# Designing a minibinder for a DUF1993 domain-containing protein

Target, a DUF1993 domain-containing protein from Betaproteobacteria: MLPFLRQIQIASDAAKSAVARLAGVEAPVFEDNEATIDELRARIRKTIDYVQSVPAAQIDGSEDREVTVPRRSGPLTFKGEAYLKHFALPNFFFHVTTTYALLRHNGVDLGKSDYLFASGI

Starting minibinder: QSFESIQKRVARAVKQAIIDLENDDLSLAETLRGIVAAFEYLLEVLDGDDDPDISKLPPWARPLFEAV

Folding the sequences together gives this model.
């Protein structure tokens, strides 16, 4: 399992990239440099603010837009609705729910502190 | 038996959320607002709320936080 802080960073990037791709704009760059719970809160807030900053009019109507996700083996192309529902959201959901599960199970076991869970692989 | 890993419980919760999302007939912008709600729920947990109000989530997002 990836470290706790990576779960939040990946969920943040999934949400950010989904909004930018559906709106047809370049996403802002969020550096992966958090080391504390407070820094992770700030990243979540920044992600919320970015998602909310993109008007619905730029997103709605993209259901049939071709979205290309770059990969080493070659790009994957989706229609916008399929991209969101079958690629971006499953990834976002997985990392959000993993974050929550780690907080409920490991936070309780560790005395309910603000400590980050670090396990490098 | 009860050796279902956290990853398998998470995968099942995610699958249920996707099913429920498909049934709600939301616009893409409305769907993205659920991302905001899910992150706000996590912020409350990080702030020390052990049991945030799940009714603030859209129905399709609730399995993400109930099954684990």
């Amino acid at each position: 399992m990836l470290p706790f802080l990576r779960q939040i960073q990946i969920a943040s990037d999934a949400a950010k990239s989904a909004v930018a791709r559906l709106a047809g704009v370049e996403a802002p760059v969020f550096e992966d440099n958090e080391a504390t719970i407070d820094e992770l809160r700030a990243r979540i807030r920044k992600t919320i603010d970015y998602v909310q900053s993109v008007p619905a009019a730029q997103i709605d109507g993209s259901e049939d837009r071709e979205v290309t996700v770059p990969r080493r083996s070659g790009p994957l192309t989706f229609k916008g609705e399929a991209y969101l529902k079958h690629f971006a959201l499953p990834n976002f959901f997985f990392h959000v729910t993993t974050t929550y599960a780690l907080l409920r199970h490991n936070g309780v076991d560790l005395g309910k502190s603000d400590y980050l869970f670090a396990s490098g692989i | 038996q009860s050796f279902e890993s956290i990853q398998k419980r998470v995968a099942r919760a995610v699958k249920q959320a996707i099913i429920d999302l498909e049934n709600d007939d939301l616009s893409l912008a409305e769907t993205l607002r659920g991302i905001v709600a899910a992150f706000e729920y996590l912020l409350e947990v990080l702030d020390g709320d052990d049991d945030p109000d799940i009714s603030k989530l859209p129905p399709w997002a609730r399995p993400l936080f109930e099954a684990v």

The structures and binding effects below are computed estimates that only experiments could confirm.

## Helix 2 and the C-terminal end

Design 1 makes Ser27Asp/Phe65Ala in the starting binder, and predicted affinity decreases sharply. Phe65 lies against target Val96 and Tyr100, whereas alanine only grazes Tyr100. Asp27 brings a negative charge near target Asp60, and binder residues 28 and 29 lose their backbone hydrogen bonds to it. Lost packing and repulsion could both contribute.

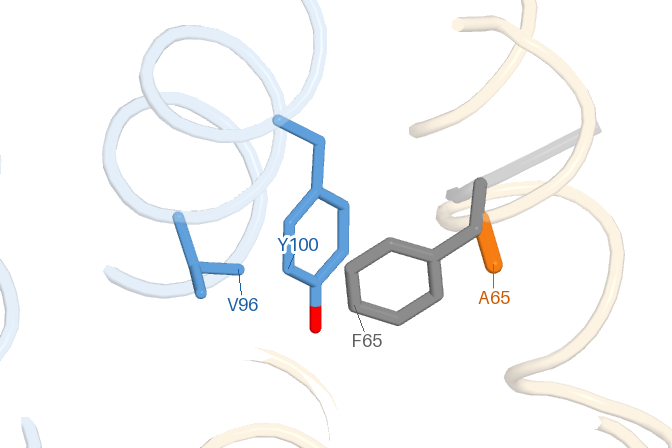
Phe65Ala beside target Val96 and Tyr100, with the old side chain gray, the new one orange and target residues blue. Here and below, any dashes link polar atoms that lie close in one sampled model; some don't hold up in repeat predictions, and the text doesn't count them.

Design 2, Val10Ala/Ala13Ser/Leu46His, is a much poorer predicted binder. Shortening Val10 in helix 1 gives up target Phe94, although Ser13 reaches target Phe93. His46 hydrogen-bonds to target Arg41 but loses Leu103, and a polar ring may suit this largely greasy patch poorly.

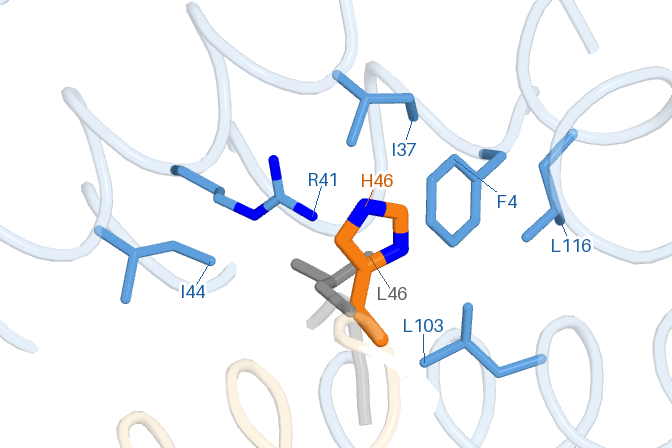
Leu46His among target Ile37, Arg41, Ile44 and Leu103.

With Leu46Met/Phe65Met in design 3, the modelled interaction gets stronger. Met46 trades target Leu103 for Ile8 and Ile44 while keeping Ile37, perhaps because its flexible chain reaches further. Met65 retains target Tyr100. Neither change can be credited alone, and both enter the template, the best design so far.

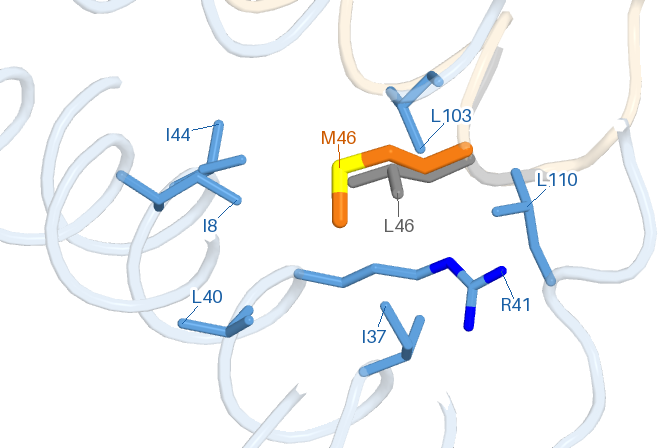
Leu46Met with target Ile8, Ile37, Arg41, Ile44 and Leu103.

Design 4 tries Thr31Gln/Met46Leu, leaving predicted affinity about the same. Gln31 adds a hydrogen bond to target Lys85, while Leu46 returns to target Leu103 and gives up Ile8, Ile37 and Ile44. The effects may cancel or both be small. The template stays.

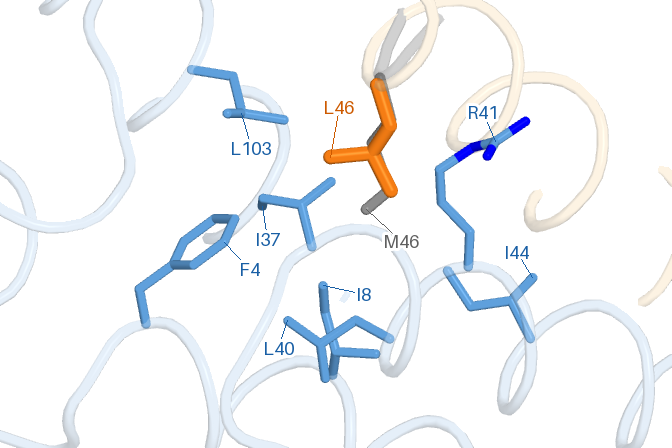
Met46Leu near target Ile8, Ile37, Ile44 and Leu103.

Design 5, Leu42Tyr/Val68Met, is predicted to impair binding severely. Tyr42 touches more of the target than leucine and hydrogen-bonds to the backbone of target Val96. Met68, however, loses the terminal valine's hold on target Thr97, Tyr100, Ala101 and His105. That loss, or crowding by the tyrosine, could be responsible.

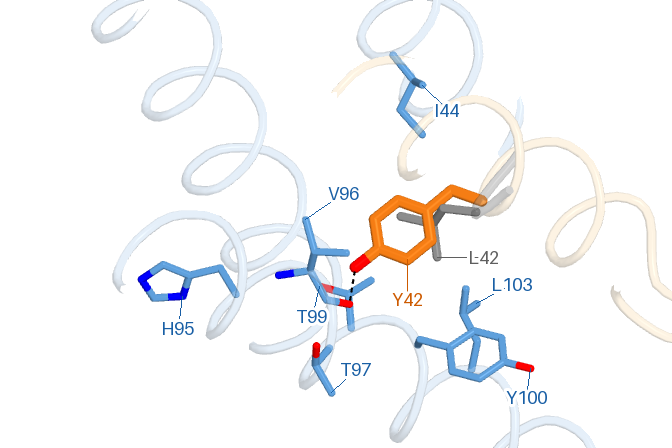
Leu42Tyr beside target Val96, Thr99, Tyr100 and Leu103.

## Along the length of helix 2

In design 6, Leu21Tyr/Val36Ala makes the modelled interaction far weaker. Tyr21 meets target Lys85 just as leucine does. Val36 touches target Val51 and Gln52, but alanine reaches only Gln52, suggesting a hydrophobic spot left underfilled.

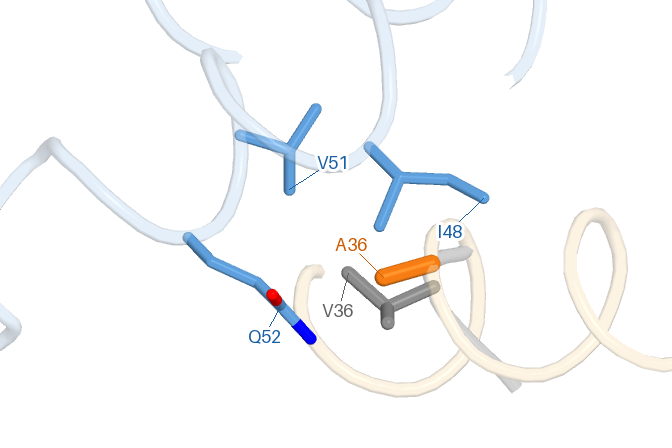
Val36Ala facing target Ile48, Val51 and Gln52.

Design 7 combines Glu4Pro/Leu28Phe/Glu40Arg, and predicted affinity decreases. Phe28 keeps leucine's partners and Arg40 gains a hydrogen bond to target Gln52, so these contacts don't explain the drop. Position 4 has no lasting target contact either way, though proline could disturb helix 1.

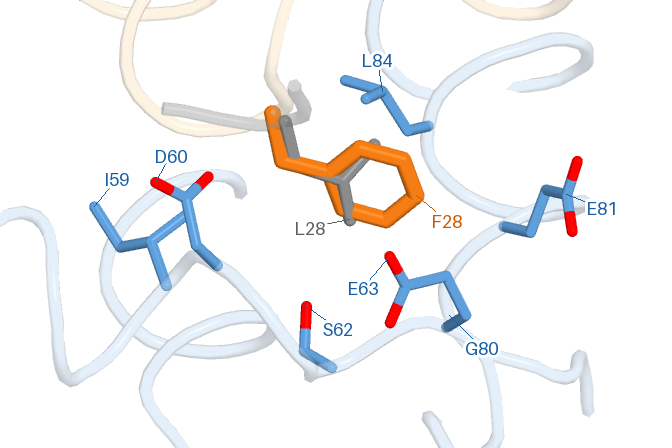
Leu28Phe near target Asp60, Glu63, Glu81 and Leu84.

Ala38Val/Tyr41Val/Asp47Ser makes design 8 a poorer predicted binder. Val38 swaps target Phe93 for Val96, and Val41 cannot reach target Tyr100 as the tyrosine does. Ser47 reduces a salt bridge with target Arg41 to a hydrogen bond. Both the ring and the charge plausibly matter.

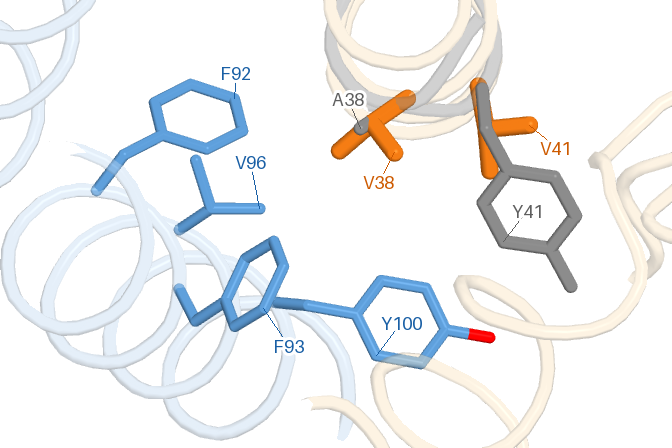
Ala38Val and Tyr41Val with target Phe92, Phe93, Val96 and Tyr100.

For design 9, Ile18Phe/Ala29Asn/Leu43Tyr, the modelled interaction gets weaker. Yet Phe18 adds target Leu89 and Phe93, Tyr43 adds target Arg45, and Asn29 hydrogen-bonds to target Ala56 and Asp60. Binder Leu28 loses its backbone bond to Asp60, so the larger side chains may be unseating their neighbours.

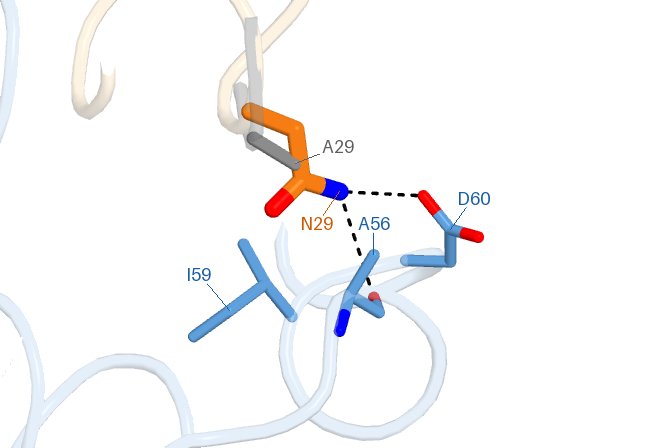
Ala29Asn beside target Ala56, Ile59 and Asp60.

Predicted affinity decreases steeply in design 10, Tyr41Leu/Leu43Trp. Leu41 loses target Tyr100, as valine did. Trp43 keeps target Arg41 and Ile44 and bonds to the Arg41 backbone, but its bulk finds no new partner.

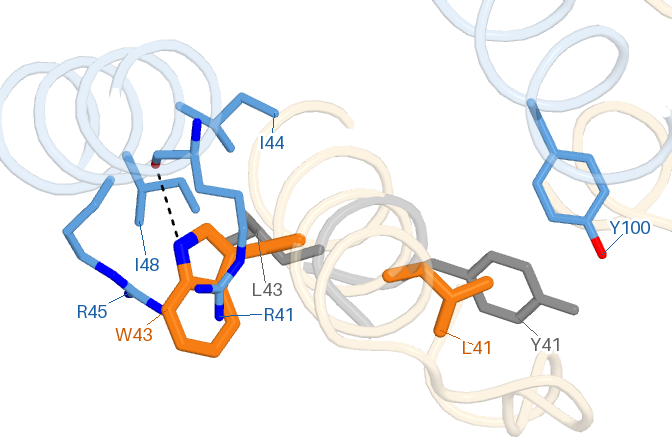
Leu43Trp and Tyr41Leu with target Arg41, Ile44, Arg45 and Tyr100.

Design 11, Ala29Ser/Ile35Val/Leu64Ala, is predicted to improve binding. Ser29 keeps alanine's contacts with target Ala56, Ile59 and Asp60 and adds a hydrogen bond to Asp60, a natural partner for a small hydroxyl. Val35 retains only target Phe92, losing Ala15 and Leu89. Ala64 still touches target Phe93, and its backbone bonds to Thr97. Binder Phe3 and Ile6 also gain target Phe94, so the trimming may let the helices settle differently. No change is tested alone, and all three join the template.

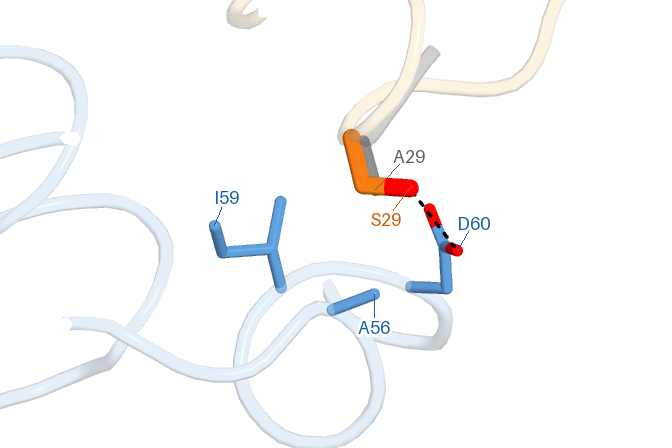
Ala29Ser next to target Ala56, Ile59 and Asp60.

## The two ends of helix 2

Design 12 introduces Val10Ala/Leu28Phe/Thr31Met, and the modelled interaction gets much weaker. Phe28 spreads onto target Leu22, Ile59 and Gly80, and Met31 adds target Lys85. Ala10, though, abandons target Phe93 and Phe94 and only brushes Thr97. As in design 2, shrinking Val10 is a suspect.

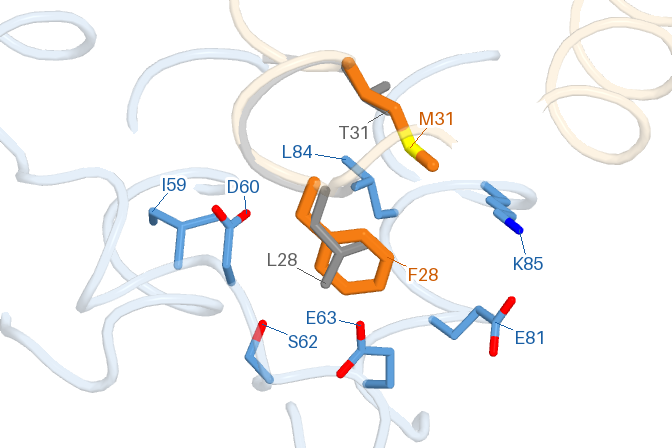
Leu28Phe and Thr31Met near target Ile59, Glu63, Glu81, Leu84 and Lys85.

Leu43Ser/Met65Phe, design 13, leaves predicted binding essentially unchanged. Ser43 loses most of leucine's contact with target Arg41 and Ile44, while Phe65 matches methionine at target Val96 and Tyr100. Unless the effects offset, position 43 needs little bulk and position 65 accepts either residue. The template is kept.

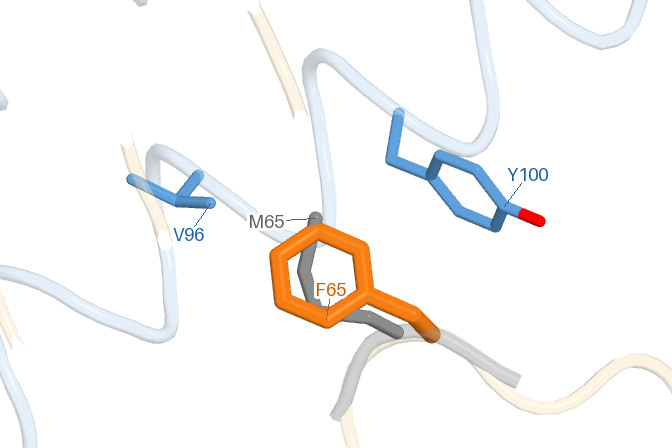
Met65Phe against target Val96 and Tyr100.

Design 14, Arg9Lys/Leu28Phe/Asp49Gly, is a far poorer predicted binder. Phe28 again broadens its contacts, while Lys9 loses a faint touch on target Thr97 and Tyr100, and Gly49 one on target Arg104. These small losses hardly explain the drop, but helix 1 also slips off target Phe94 at positions 3 and 6.

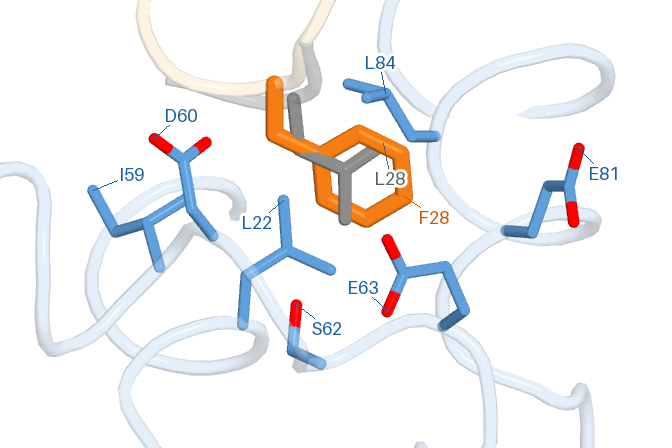
Leu28Phe among target Leu22, Ile59, Glu63, Glu81 and Leu84.

With Leu28His/Asp51Pro/Glu66Arg in design 15, predicted affinity decreases greatly. His28 gains hydrogen bonds to target Ser62 and Glu81, which may not repay burying a polar ring. Pro51 drops aspartate's light contact with target Arg104, and Arg66 moves from target Tyr100 toward that same arginine, making the charges there less complementary.

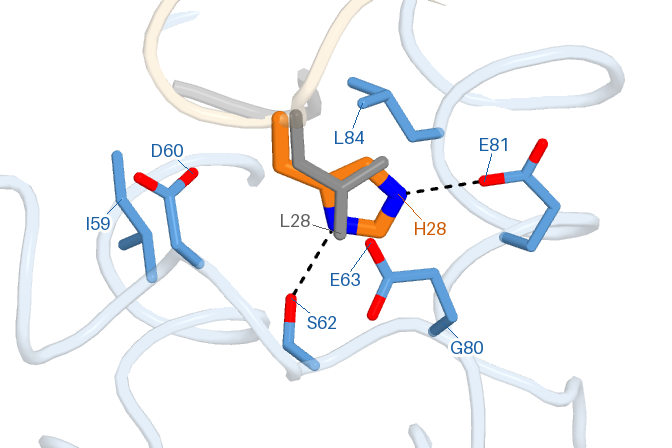
Leu28His with target Ser62, Glu63, Glu81 and Leu84.

Design 16, Leu43Tyr/Asp49Leu/Glu66Val, is predicted to impair binding heavily. The binder shifts on the target, and Tyr43 merely keeps target Arg41 and Ile44. Leu49 and Val66 lose weak contacts with target Arg104 and Tyr100, respectively. Removing two acids near the target's arginines may be costly.

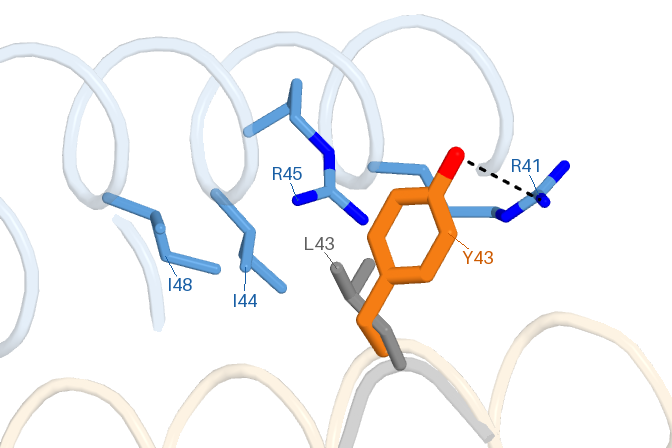
Leu43Tyr beside target Arg41, Ile44, Arg45 and Ile48.

## Helix 1 and its neighbours

Val10Asp/Val14Ala/Leu32Ala in design 17 leaves the modelled interaction far weaker. Asp10 loses target Phe93, Phe94 and Thr97, a surface ill suited to a charge. Ala14 loses target Leu89 and Pro90, and Ala32 exchanges target Val19 and Ile59 for Leu84. Stripping this much hydrophobic packing is the likely cause.

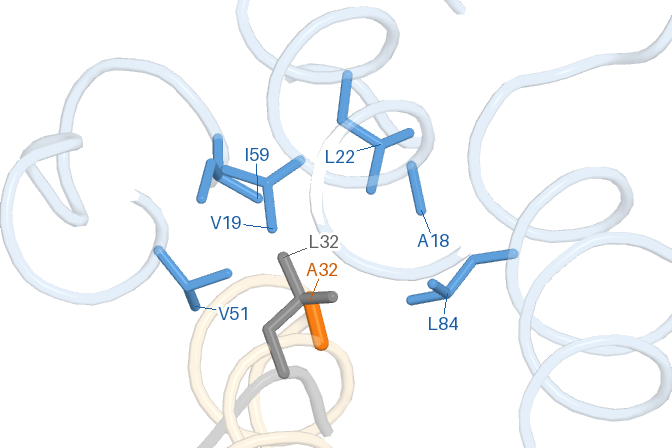
Leu32Ala near target Val19, Ile59 and Leu84.

Design 18 carries Arg9Lys/Ala17Arg/Met65Phe and is a much poorer predicted binder. Arg17 reaches target Phe93, where alanine only skims Leu89, and Phe65 adds target Phe93 and Thr97. Lys9 again loses its light contacts. Since Phe65 was tolerated in design 13, suspicion falls on helix 1, though the contacts don't settle it.

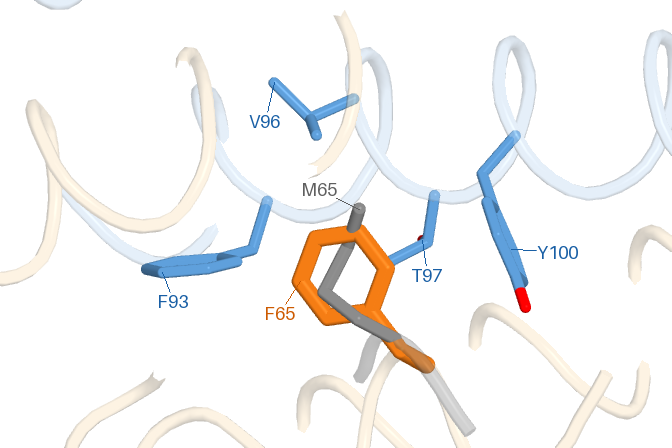
Met65Phe with target Phe93, Val96, Thr97 and Tyr100.

In design 19, Ile6Thr/Arg9Lys/Leu21Met, predicted affinity decreases dramatically. Ile6 covers target Phe94, Thr97, Thr98 and Ala101, whereas the smaller, polar threonine only grazes Ala101, a plausible cause. Met21 moves from target Lys85 to Leu89, and Lys9 again makes no lasting contact.

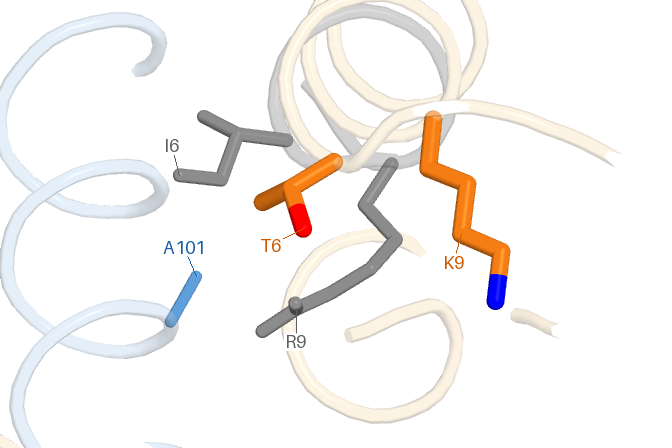
Ile6Thr and Arg9Lys near target Ala101, with the old binder laid onto the new pose.

## The whole interface

The best is design 11, carrying Ala29Ser/Ile35Val/Leu46Met/Leu64Ala/Phe65Met. It is a far better predicted binder than the start, and its interface is modelled with confidence.

Its sequence: QSFESIQKRVARAVKQAIIDLENDDLSLSETLRGVVAAFEYLLEVMDGDDDPDISKLPPWARPAMEAV

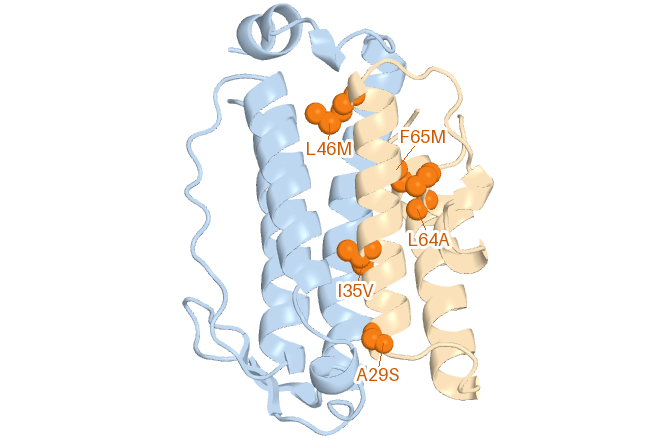
The final complex, target pale blue and binder pale orange, with side chains that differ from the start as orange spheres.

The predictions favor a hydrophobic face on helix 2 with polar contacts at both ends, though every inference rests on grouped changes. Binder Leu32 and Val36 cover target Val19, Ile59 and Val51. Binder Phe39, never changed, sits centrally among target Ile44, Ile48, Phe92 and Val96, while binder Tyr41 and Leu42 meet target Tyr100. At one end, the models favor Leu28 and a small residue such as Ser29 beside target Asp60. At the other, they favor methionine or leucine at 46 and acidic Asp47 facing target Arg41 and Arg45.

On helix 1, the favored residues are aliphatic Ile6, Val10 and Val14, along the target stretch from Leu89 to Ala101. Position 65 takes methionine or phenylalanine against target Val96 and Tyr100, while small residues suffice at 35 and 64.

The predictions argue against shrinking these hydrophobic anchors, placing an acid at 10 or near target Asp60, and removing the acids near the target's arginines. Rings at 28 or 43 and lysine at 9 appear only in poorer predicted binders. Extra contacts alone are an unreliable guide here, since larger side chains often touch more of the target in designs whose predicted affinity falls.